# Fitting a Helical Minibinder to a PadR-like Regulator

A phenylalanine offers its aromatic ring to several binder side chains at once on our target, a transcriptional regulator of the PadR-like family. The minibinder, 78 residues long, meets this site with two helices. Every structure and outcome here is predicted, and none comes from a measurement.

Target sequence: MSTDLGTAEGMESRELVHFVTQQTRFALINNILQHPEQLPSMYELEELNPSVSEATVYKHVQKLIDAGIVKEVALDDDQRRQGYPWKFYGLTENGREFLDDHNLLAAEETLQQIYKTISDKPEKMVKYENAPRPEDA

Starting binder: LLAELKDLYKKMEKHLKEAKKKKKKYKKLNKEDEKEGREPAYVDYYNVAKNEIDIFKKQLKILEKEIKKAKKKLAAAQ

The predicted pose of the binder on its target:
């Protein structure tokens, strides 16, 4: 199953392992996994990586999308609300399969549970975390 | 809440232990490749294990902070 992603998306499996294990990209993958909906907005990803510029976070998310590991999902126009996020980032099915096959998804459930226990999240983070996600994501 | 946080702490300690075992495993496999004149095959997996260790240590610090807050809140209620 992992060979389909490695050969179909323009990267061999070894290259794709190297690609997803880059420090910032790996951190972003884990940020997605720990999110309660596994669908953070770009703001949430940026906030979780304060030592990395917003432009750099955006660039790595785009690289993960181009590689078929991450997907961008958007609310339909009639579901968008002023002051709330409407684009979210999650793992594709193929991306999850690849990460599972290579044992790159350690501690997913525990990371999610710990994230939910944090008592001092900024108000904007809590607002964005609780914003509605697309039903079919 | 305090019991839940302590349970999560134990779970994360287990994950950290597993990540340390993975790091040691891949270091050994890479060294074996080098002894045999091969390019090390597990460099990226070794680096992932290192990153996992860093991530999981941060999670333990987060839990220590939340446990401290929960203990303080419990003591204040008495």
């Amino acid at each position: 199953m992992s060979t389909d992603l490695g050969t179909a998306e323009g990267m061999e499996s070894r290259e794709l392992v190297h690609f997803v294990t880059q420090q910032t990209r790996f951190a972003l993958i884990n940020n997605i996994l720990q999110h309660p909906e596994q669908l953070p907005s770009m703001y949430e990803l940026e906030e979780l990586n304060p030592s990395v510029s917003e432009a750099t976070v955006y660039k790595h998310v785009q690289k993960l999308i181009d590689a078929g590991i991450v997907k961008e999902v958007a609310l339909d126009d009639d579901q968008r609300r002023q002051g709330y996020p409407w684009k979210f980032y999650g793992l594709t099915e193929n991306g999850r399969e690849f990460l599972d096959d290579h044992n790159l998804l350690a501690a997913e459930e525990t990371l999610q549970q710990i994230y939910k226990t944090i008592s001092d999240k900024p108000e904007k983070m809590v607002k964005y975390e609780n914003a509605p996600r697309p039903e079919d994501a | 809440l305090l019991a839940e946080l302590k349970d999560l702490y134990k779970k994360m300690e287990k994950h950290l232990k597993e990540a340390k075992k993975k790091k040691k495993k891949y270091k050994k496999l890479n060294k074996e490749d080098e002894k045999e004149g091969r390019e090390p095959a597990y460099v990226d997996y070794y680096n992932v294990a290192k990153n996992e260790i860093d991530i999981f240590k941060k999670q333990l610090k987060i839990l220590e902070k939340e446990i401290k807050k929960a203990k303080k809140k419990l003591a204040a209620a008495q």

That ring is target Phe26. Mutations always refer to the binder, and residues numbered above 100 always belong to the target. Each variant is built on the incumbent, the best design so far, and its mutations carry forward only if it does better.

## N51S/I55L/E66R/K69Q

Does N51S/I55L/E66R/K69Q confer improved recognition of the target? No, predicted recognition worsens.

In the starting binder, Glu66 and Lys69 of helix 2 hydrogen-bond to Ser119, and Lys69 forms a salt bridge with Asp120. Arg66 bonds to the Thr117 backbone instead, while Gln69 loses touch. Binder Ser51 stays on target Phe26, but Leu55 leaves it. Losing hold of both loop and ring may explain the decline.

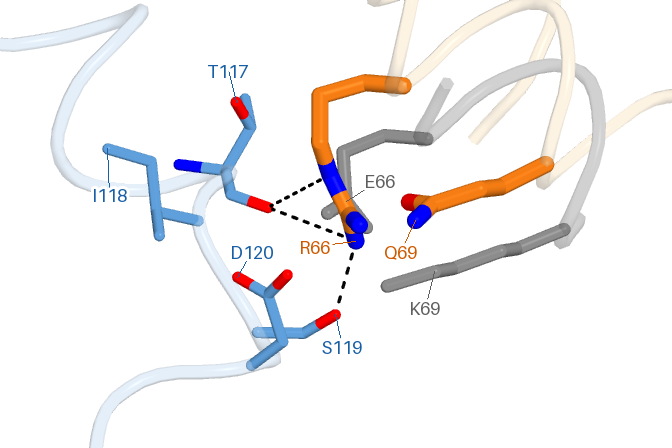
E66R and K69Q beside target Thr117, Ser119 and Asp120, with old side chains gray, new ones orange and target residues blue. Throughout, dashed lines are the polar contacts of just the one model drawn; the description keeps to bonds found in a majority of the models.

## V48F/F56Y

True or false: V48F/F56Y weakens binding. False; predicted binding barely shifts.

Binder Phe48 keeps valine's contacts with target Thr21, Phe26 and Leu104 and also reaches target Val17 and Val20. Binder Tyr56 keeps Ala107 but gives up Ala106 and Leu111. The gain and loss may cancel.

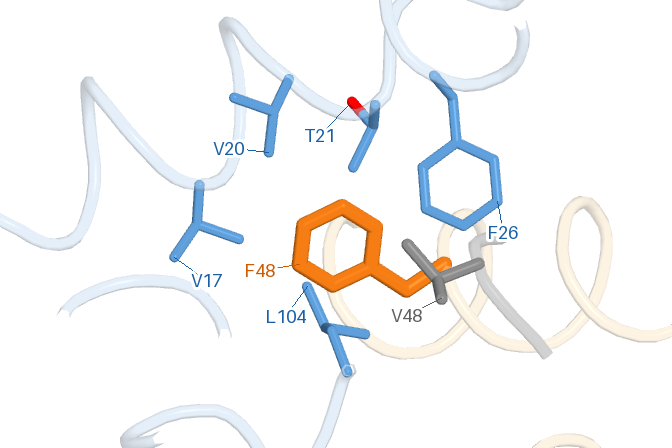
V48F among target Val17, Val20, Thr21, Phe26 and Leu104.

## F56I/E66I

F56I/E66I would impair recognition of the target. True? True, predicted recognition is severely impaired.

The mutations remove the ring lying against Ala106, Ala107 and Leu111, along with the carboxylate that bonds to Ser119. No reliable bound arrangement emerges, so we cannot say what either isoleucine does.

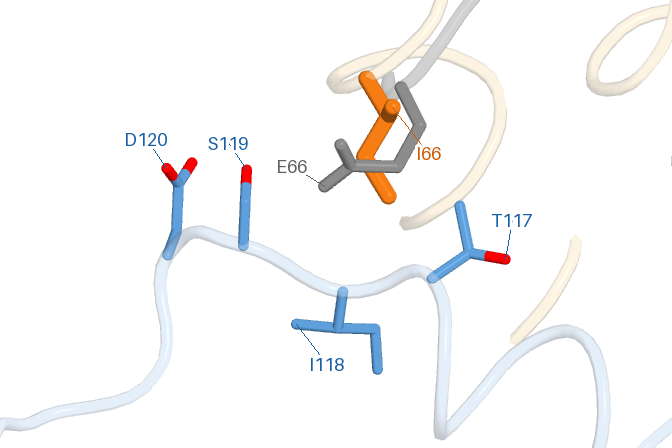
E66I with target Thr117, Ile118, Ser119 and Asp120.

## Q59A/L63Y

Does Q59A/L63Y improve recognition? No, it is predicted to become far worse.

Shortening binder Gln59 forfeits Leu111, and Tyr63 trades leucine's packing against Ile114 for a hydrogen bond to Gln113. The binder shifts, and its Leu5 and Leu8 on helix 1 lose their contacts. The new bond seems poor compensation for that nonpolar packing.

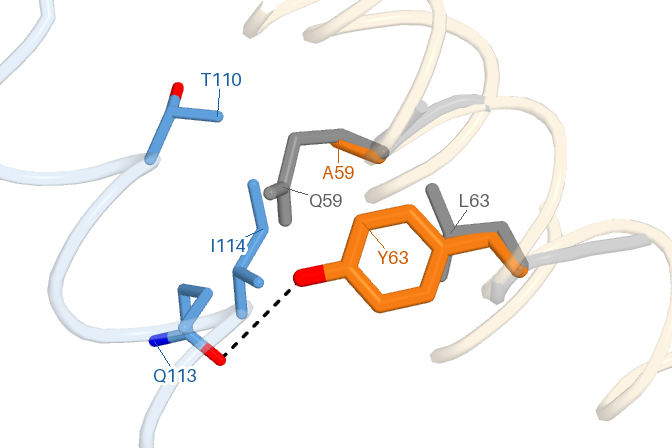
Q59A and L63Y near target Thr110, Gln113 and Ile114, with the old binder overlaid on the new pose.

## K11R/F56V/Q59W/K69Q

True or false: K11R/F56V/Q59W/K69Q makes a weaker binder. True, modelled binding is much weaker.

Binder Arg11 gains hydrogen bonds to Thr110 and Gln113, and Trp59 extends to Ile118. However, Val56 and Gln69 hold nothing steadily, and binder Asn51 and Glu52 come off target Phe26. The losses apparently outweigh the additions.

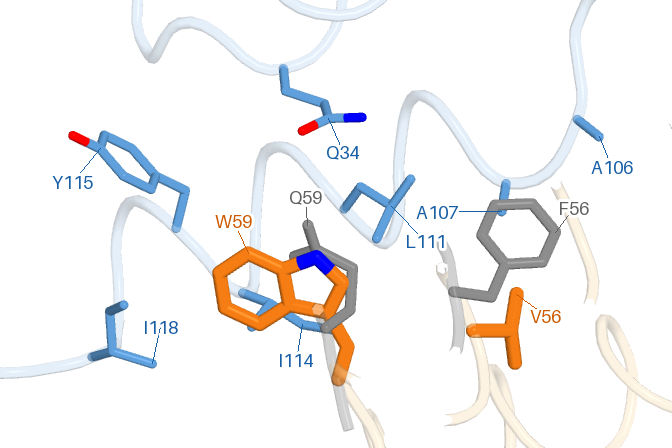
Q59W and F56V with target Ala106, Ala107, Leu111, Ile114 and Ile118.

## F56Y/E66T

F56Y/E66T would impair recognition. True? True, recognition is expected to suffer.

Binder Tyr56 again keeps only Ala107. Thr66 rests against Thr117, and neither it nor binder Lys69 bonds to Ser119. Since F56Y is tolerated alongside V48F, suspicion falls on E66T, although V48F may be masking a cost of the tyrosine.

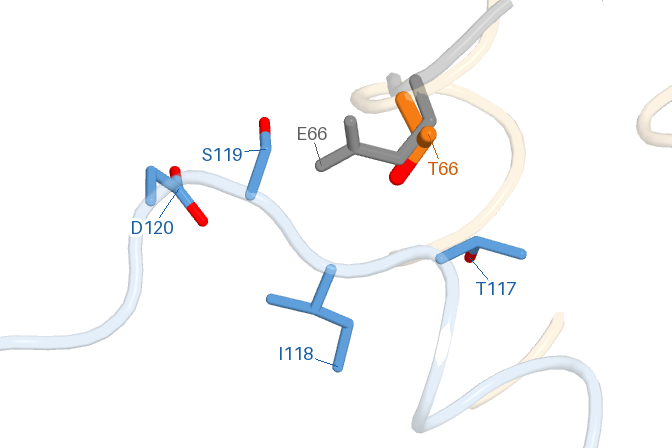
E66T beside target Thr117, Ile118, Ser119 and Asp120.

## L8V/K65L

Does L8V/K65L confer better recognition? No, computed recognition declines.

Binder Val8 touches Gln113 and Ile114 as leucine does, and K65L removes only a glancing approach to Asp120. Elsewhere, binder Phe56 loses Leu111 while other contacts form. These changes do not clearly explain the result.

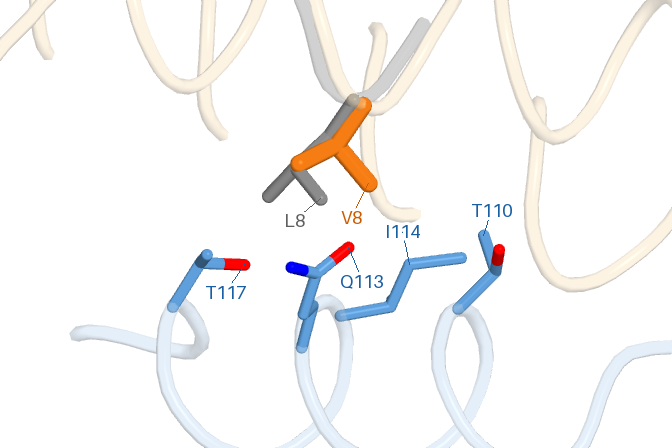
L8V facing target Thr110, Gln113, Ile114 and Thr117.

## M12Q/H15M/E52L/E66K

True or false: M12Q/H15M/E52L/E66K weakens binding. True, and the predicted loss is large.

On helix 1, Met12 lies across Thr110, Leu111 and Ile114; polar Gln12 bonds to Thr110 but abandons Leu111. Binder Met15 loses histidine's bond to Thr110 and its contact with Ala107. Leu52 still meets target Phe26 and Lys66 still bonds to Ser119, so poorer seating of helix 1 is a plausible cause.

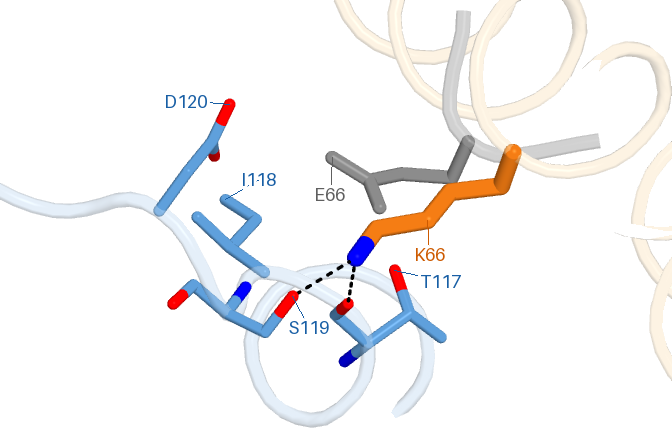
E66K near target Thr117, Ile118, Ser119 and Asp120.

## K11S/D44F/V48L/N51Y

K11S/D44F/V48L/N51Y would impair recognition. True? True, modelled recognition falls sharply.

The binder docks differently. Its positions 44, 48 and 51 leave the target patch around His18, Thr21 and Phe26 for the region of Ile114 and Ile118, while Ser11 bonds to target Thr21. The new rings may fit the original site poorly, but no single mutation can be blamed.

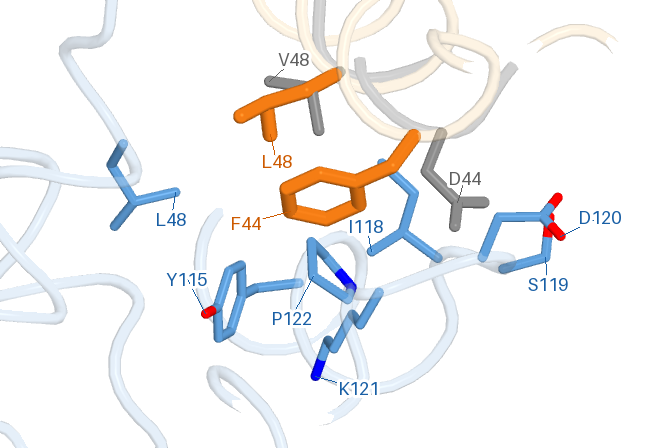
D44F and V48L near target Tyr115, Ile118 and Pro122, with the old binder overlaid on the new pose.

## L5Y/H15N/F56I/E66N

Does L5Y/H15N/F56I/E66N improve recognition? No, the prediction is far worse.

Side chains that engage Thr117, Thr110, Leu111 and Ser119 all change together, across both binder helices. The variant cannot be placed on the target with confidence, so its contacts are unknown.

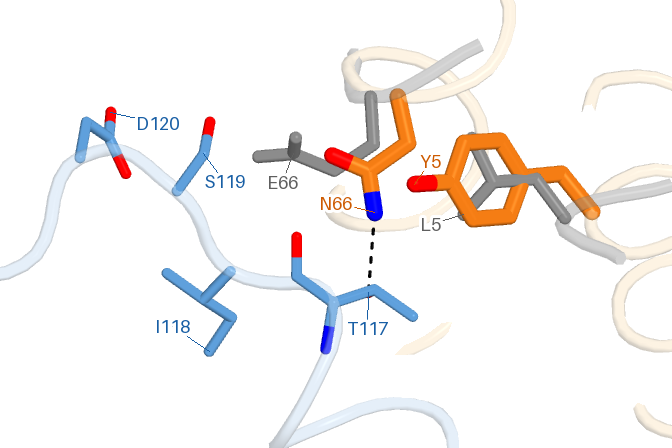
E66N and L5Y with target Thr117, Ile118, Ser119 and Asp120.

## H15F/Q59N

True or false: H15F/Q59N makes a weaker binder. False; computed binding stays about the same.

Binder Phe15 keeps Ala107 but cannot hydrogen-bond to Thr110. Asn59, a shorter amide than glutamine, still touches Leu111 and Ile114, and binder Ile55 gains Leu111. The histidine's bond appears dispensable here.

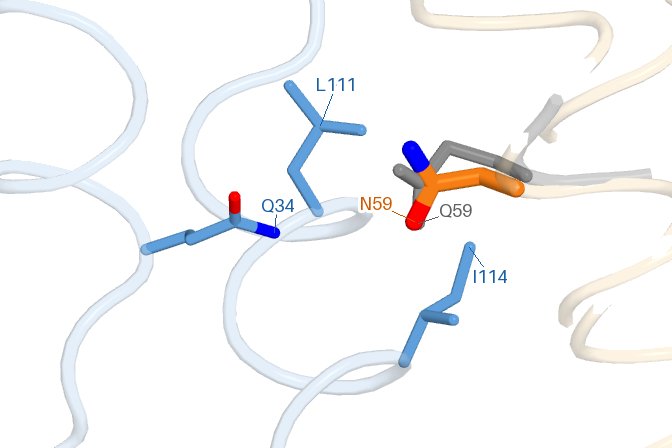
Q59N beside target Gln34, Leu111 and Ile114.

## L1R/N51L

L1R/N51L would impair recognition. True? Not true; predicted recognition improves, and this variant becomes the incumbent.

At the binder's N terminus, where leucine has no lasting partner, Arg1 hydrogen-bonds to the Thr117 backbone. Binder Leu51 keeps target Phe26 and adds target Gln23. Leucine is close to asparagine in size but nonpolar, which should suit an aromatic neighbour. Either mutation, or both, may supply the gain.

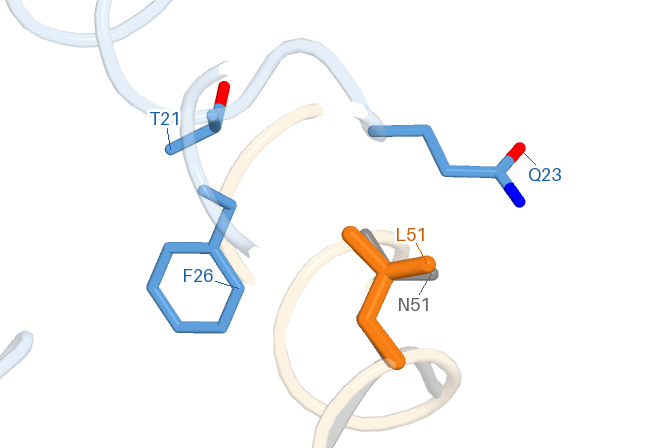
N51L beside target Thr21, Gln23 and Phe26.

## L8V/F56N/E66V/K69H

Does L8V/F56N/E66V/K69H improve on the new incumbent? No, predicted recognition worsens greatly.

Binder Val8 keeps leucine's partners, but small, polar Asn56 only grazes Ala107. Val66 and His69 give up the polar links to Ser119 and Asp120, and binder Arg1 loses its backbone bond. The damage probably has several sources.

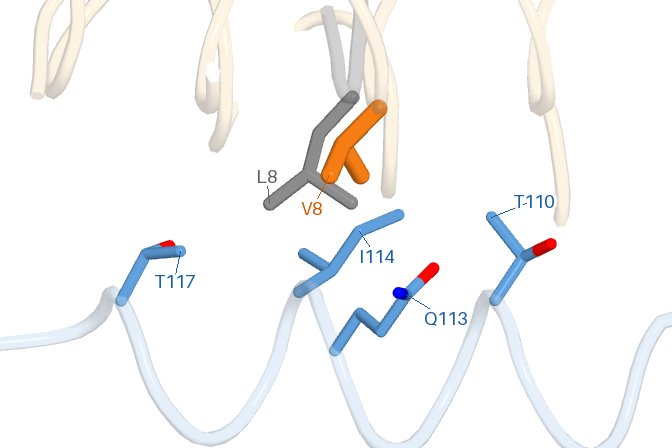
L8V with target Thr110, Gln113, Ile114 and Thr117.

## E34K/K72A

True or false: E34K/K72A weakens binding. False; expected binding hardly moves.

Neither binder position engages the target steadily before or after mutation, which probably explains why their charges matter little.

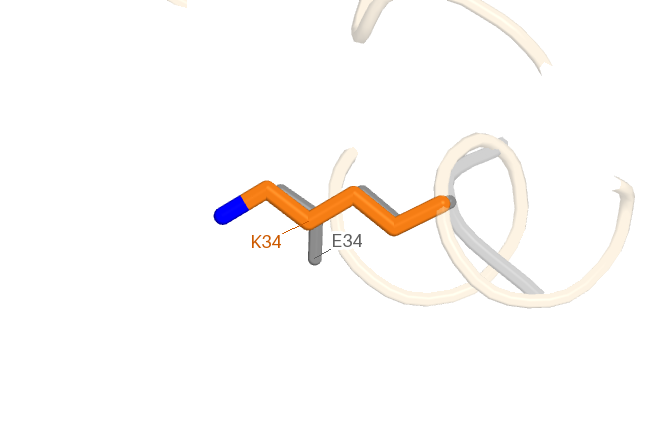
E34K, with no target residue near enough to draw.

## K22L/D44Y/L51F/E52D

K22L/D44Y/L51F/E52D would impair recognition. True? True, computed recognition is heavily impaired.

Binder Tyr44 lies against target Val17 and His18 but lacks aspartate's hydrogen bond to that histidine. Phe51 loses target Gln23, the shorter Asp52 scarcely reaches target Phe26, and Leu22 drops lysine's faint contacts with Asn103 and Ala106. Length and shape seem to count for more than added hydrophobicity.

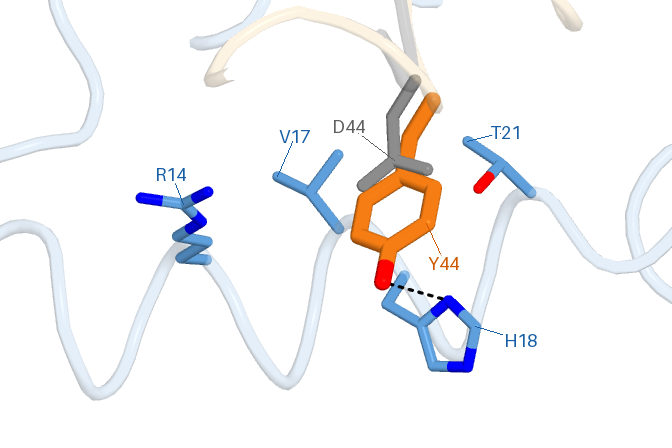
D44Y among target Arg14, Val17, His18 and Thr21.

## R1K/L8R/Q59A/K69N

Does R1K/L8R/Q59A/K69N confer improved recognition? No, modelled recognition worsens.

Each binder position surrenders something: Lys1 the bond to Thr117, Arg8 the packing against Ile114, Ala59 the contact with Leu111, and Asn69 the salt bridge to Asp120. Binder Lys65 now pairs with Asp120, but this and other gains apparently fall short.

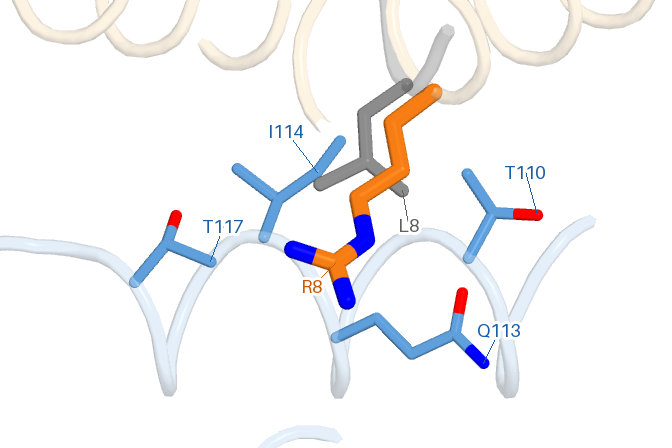
L8R facing target Thr110, Gln113, Ile114 and Thr117.

## E4Y/V48L/Q59N/A77S

True or false: E4Y/V48L/Q59N/A77S makes a weaker binder. False, it is predicted to bind more strongly and becomes the incumbent.

Binder Leu48 exchanges Leu104 for target Val20 while keeping target Thr21 and Phe26. Nearby, binder Glu52 picks up Leu104, Leu51 reaches target Thr21, and Lys22 bonds to the Asn103 backbone. Asn59 preserves glutamine's contacts, Tyr4 only brushes the target, and Ser77 has no steady partner. Better packing around position 48 may be responsible, though V48L is never tested alone and also occurs in the variant that docks differently.

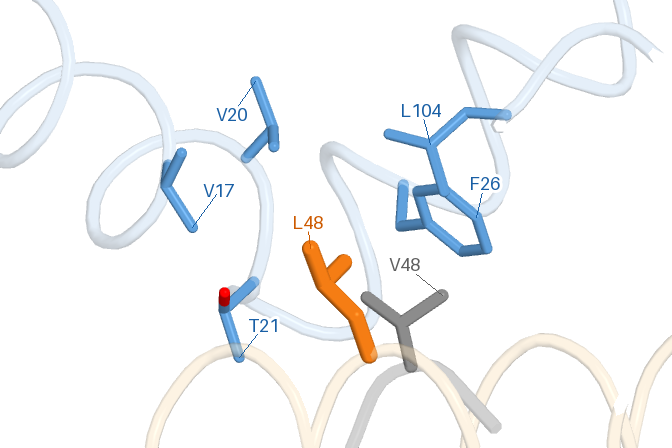
V48L among target Val17, Val20, Thr21, Phe26 and Leu104.

## What this target wants

The best design overall combines L1R/N51L with E4Y/V48L/Q59N/A77S, and its interface is predicted with confidence.

Final binder: RLAYLKDLYKKMEKHLKEAKKKKKKYKKLNKEDEKEGREPAYVDYYNLAKLEIDIFKKNLKILEKEIKKAKKKLAASQ

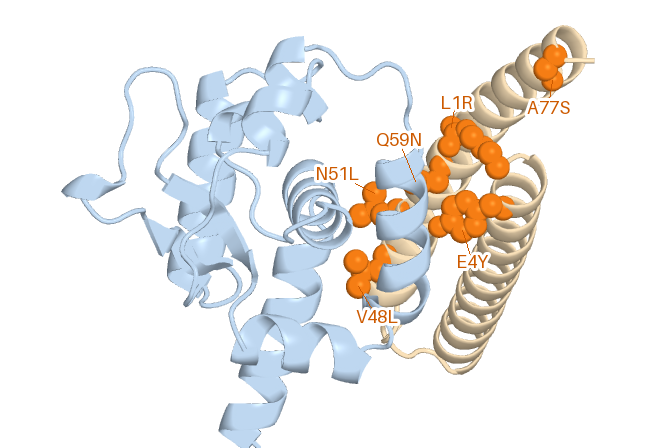
The whole final complex, with the target pale blue, the binder pale orange and side chains that differ from the start as orange spheres.

Because every variant carries several mutations, preferences at single positions are inferences. Around target Phe26, the predictions favor medium-sized aliphatic side chains at binder positions 48, 51 and 55, supported by the reach of Glu52. Beside them, binder Asp44 bonds to target His18, and Tyr45 covers target Val17 and His102.

Along the target helix from Ala107 to Thr117, they favor nonpolar packing from binder Leu5, Leu8, Met12, Ile62 and Leu63, an aromatic ring at 56 and an amide at 59. At that helix's end and the loop beyond, they favor polar partners: binder Arg1 for the Thr117 backbone, Glu66 for Ser119 despite the nearby negative charge, and Lys69 for Asp120.

The predictions argue against smaller, nonaromatic residues at binder position 56, rings at 44 or 51, alanine at 59, and the replacements tried for Leu8, Glu66 and Lys69. They favor adding modest contacts while the existing packing and loop bonds stay in place.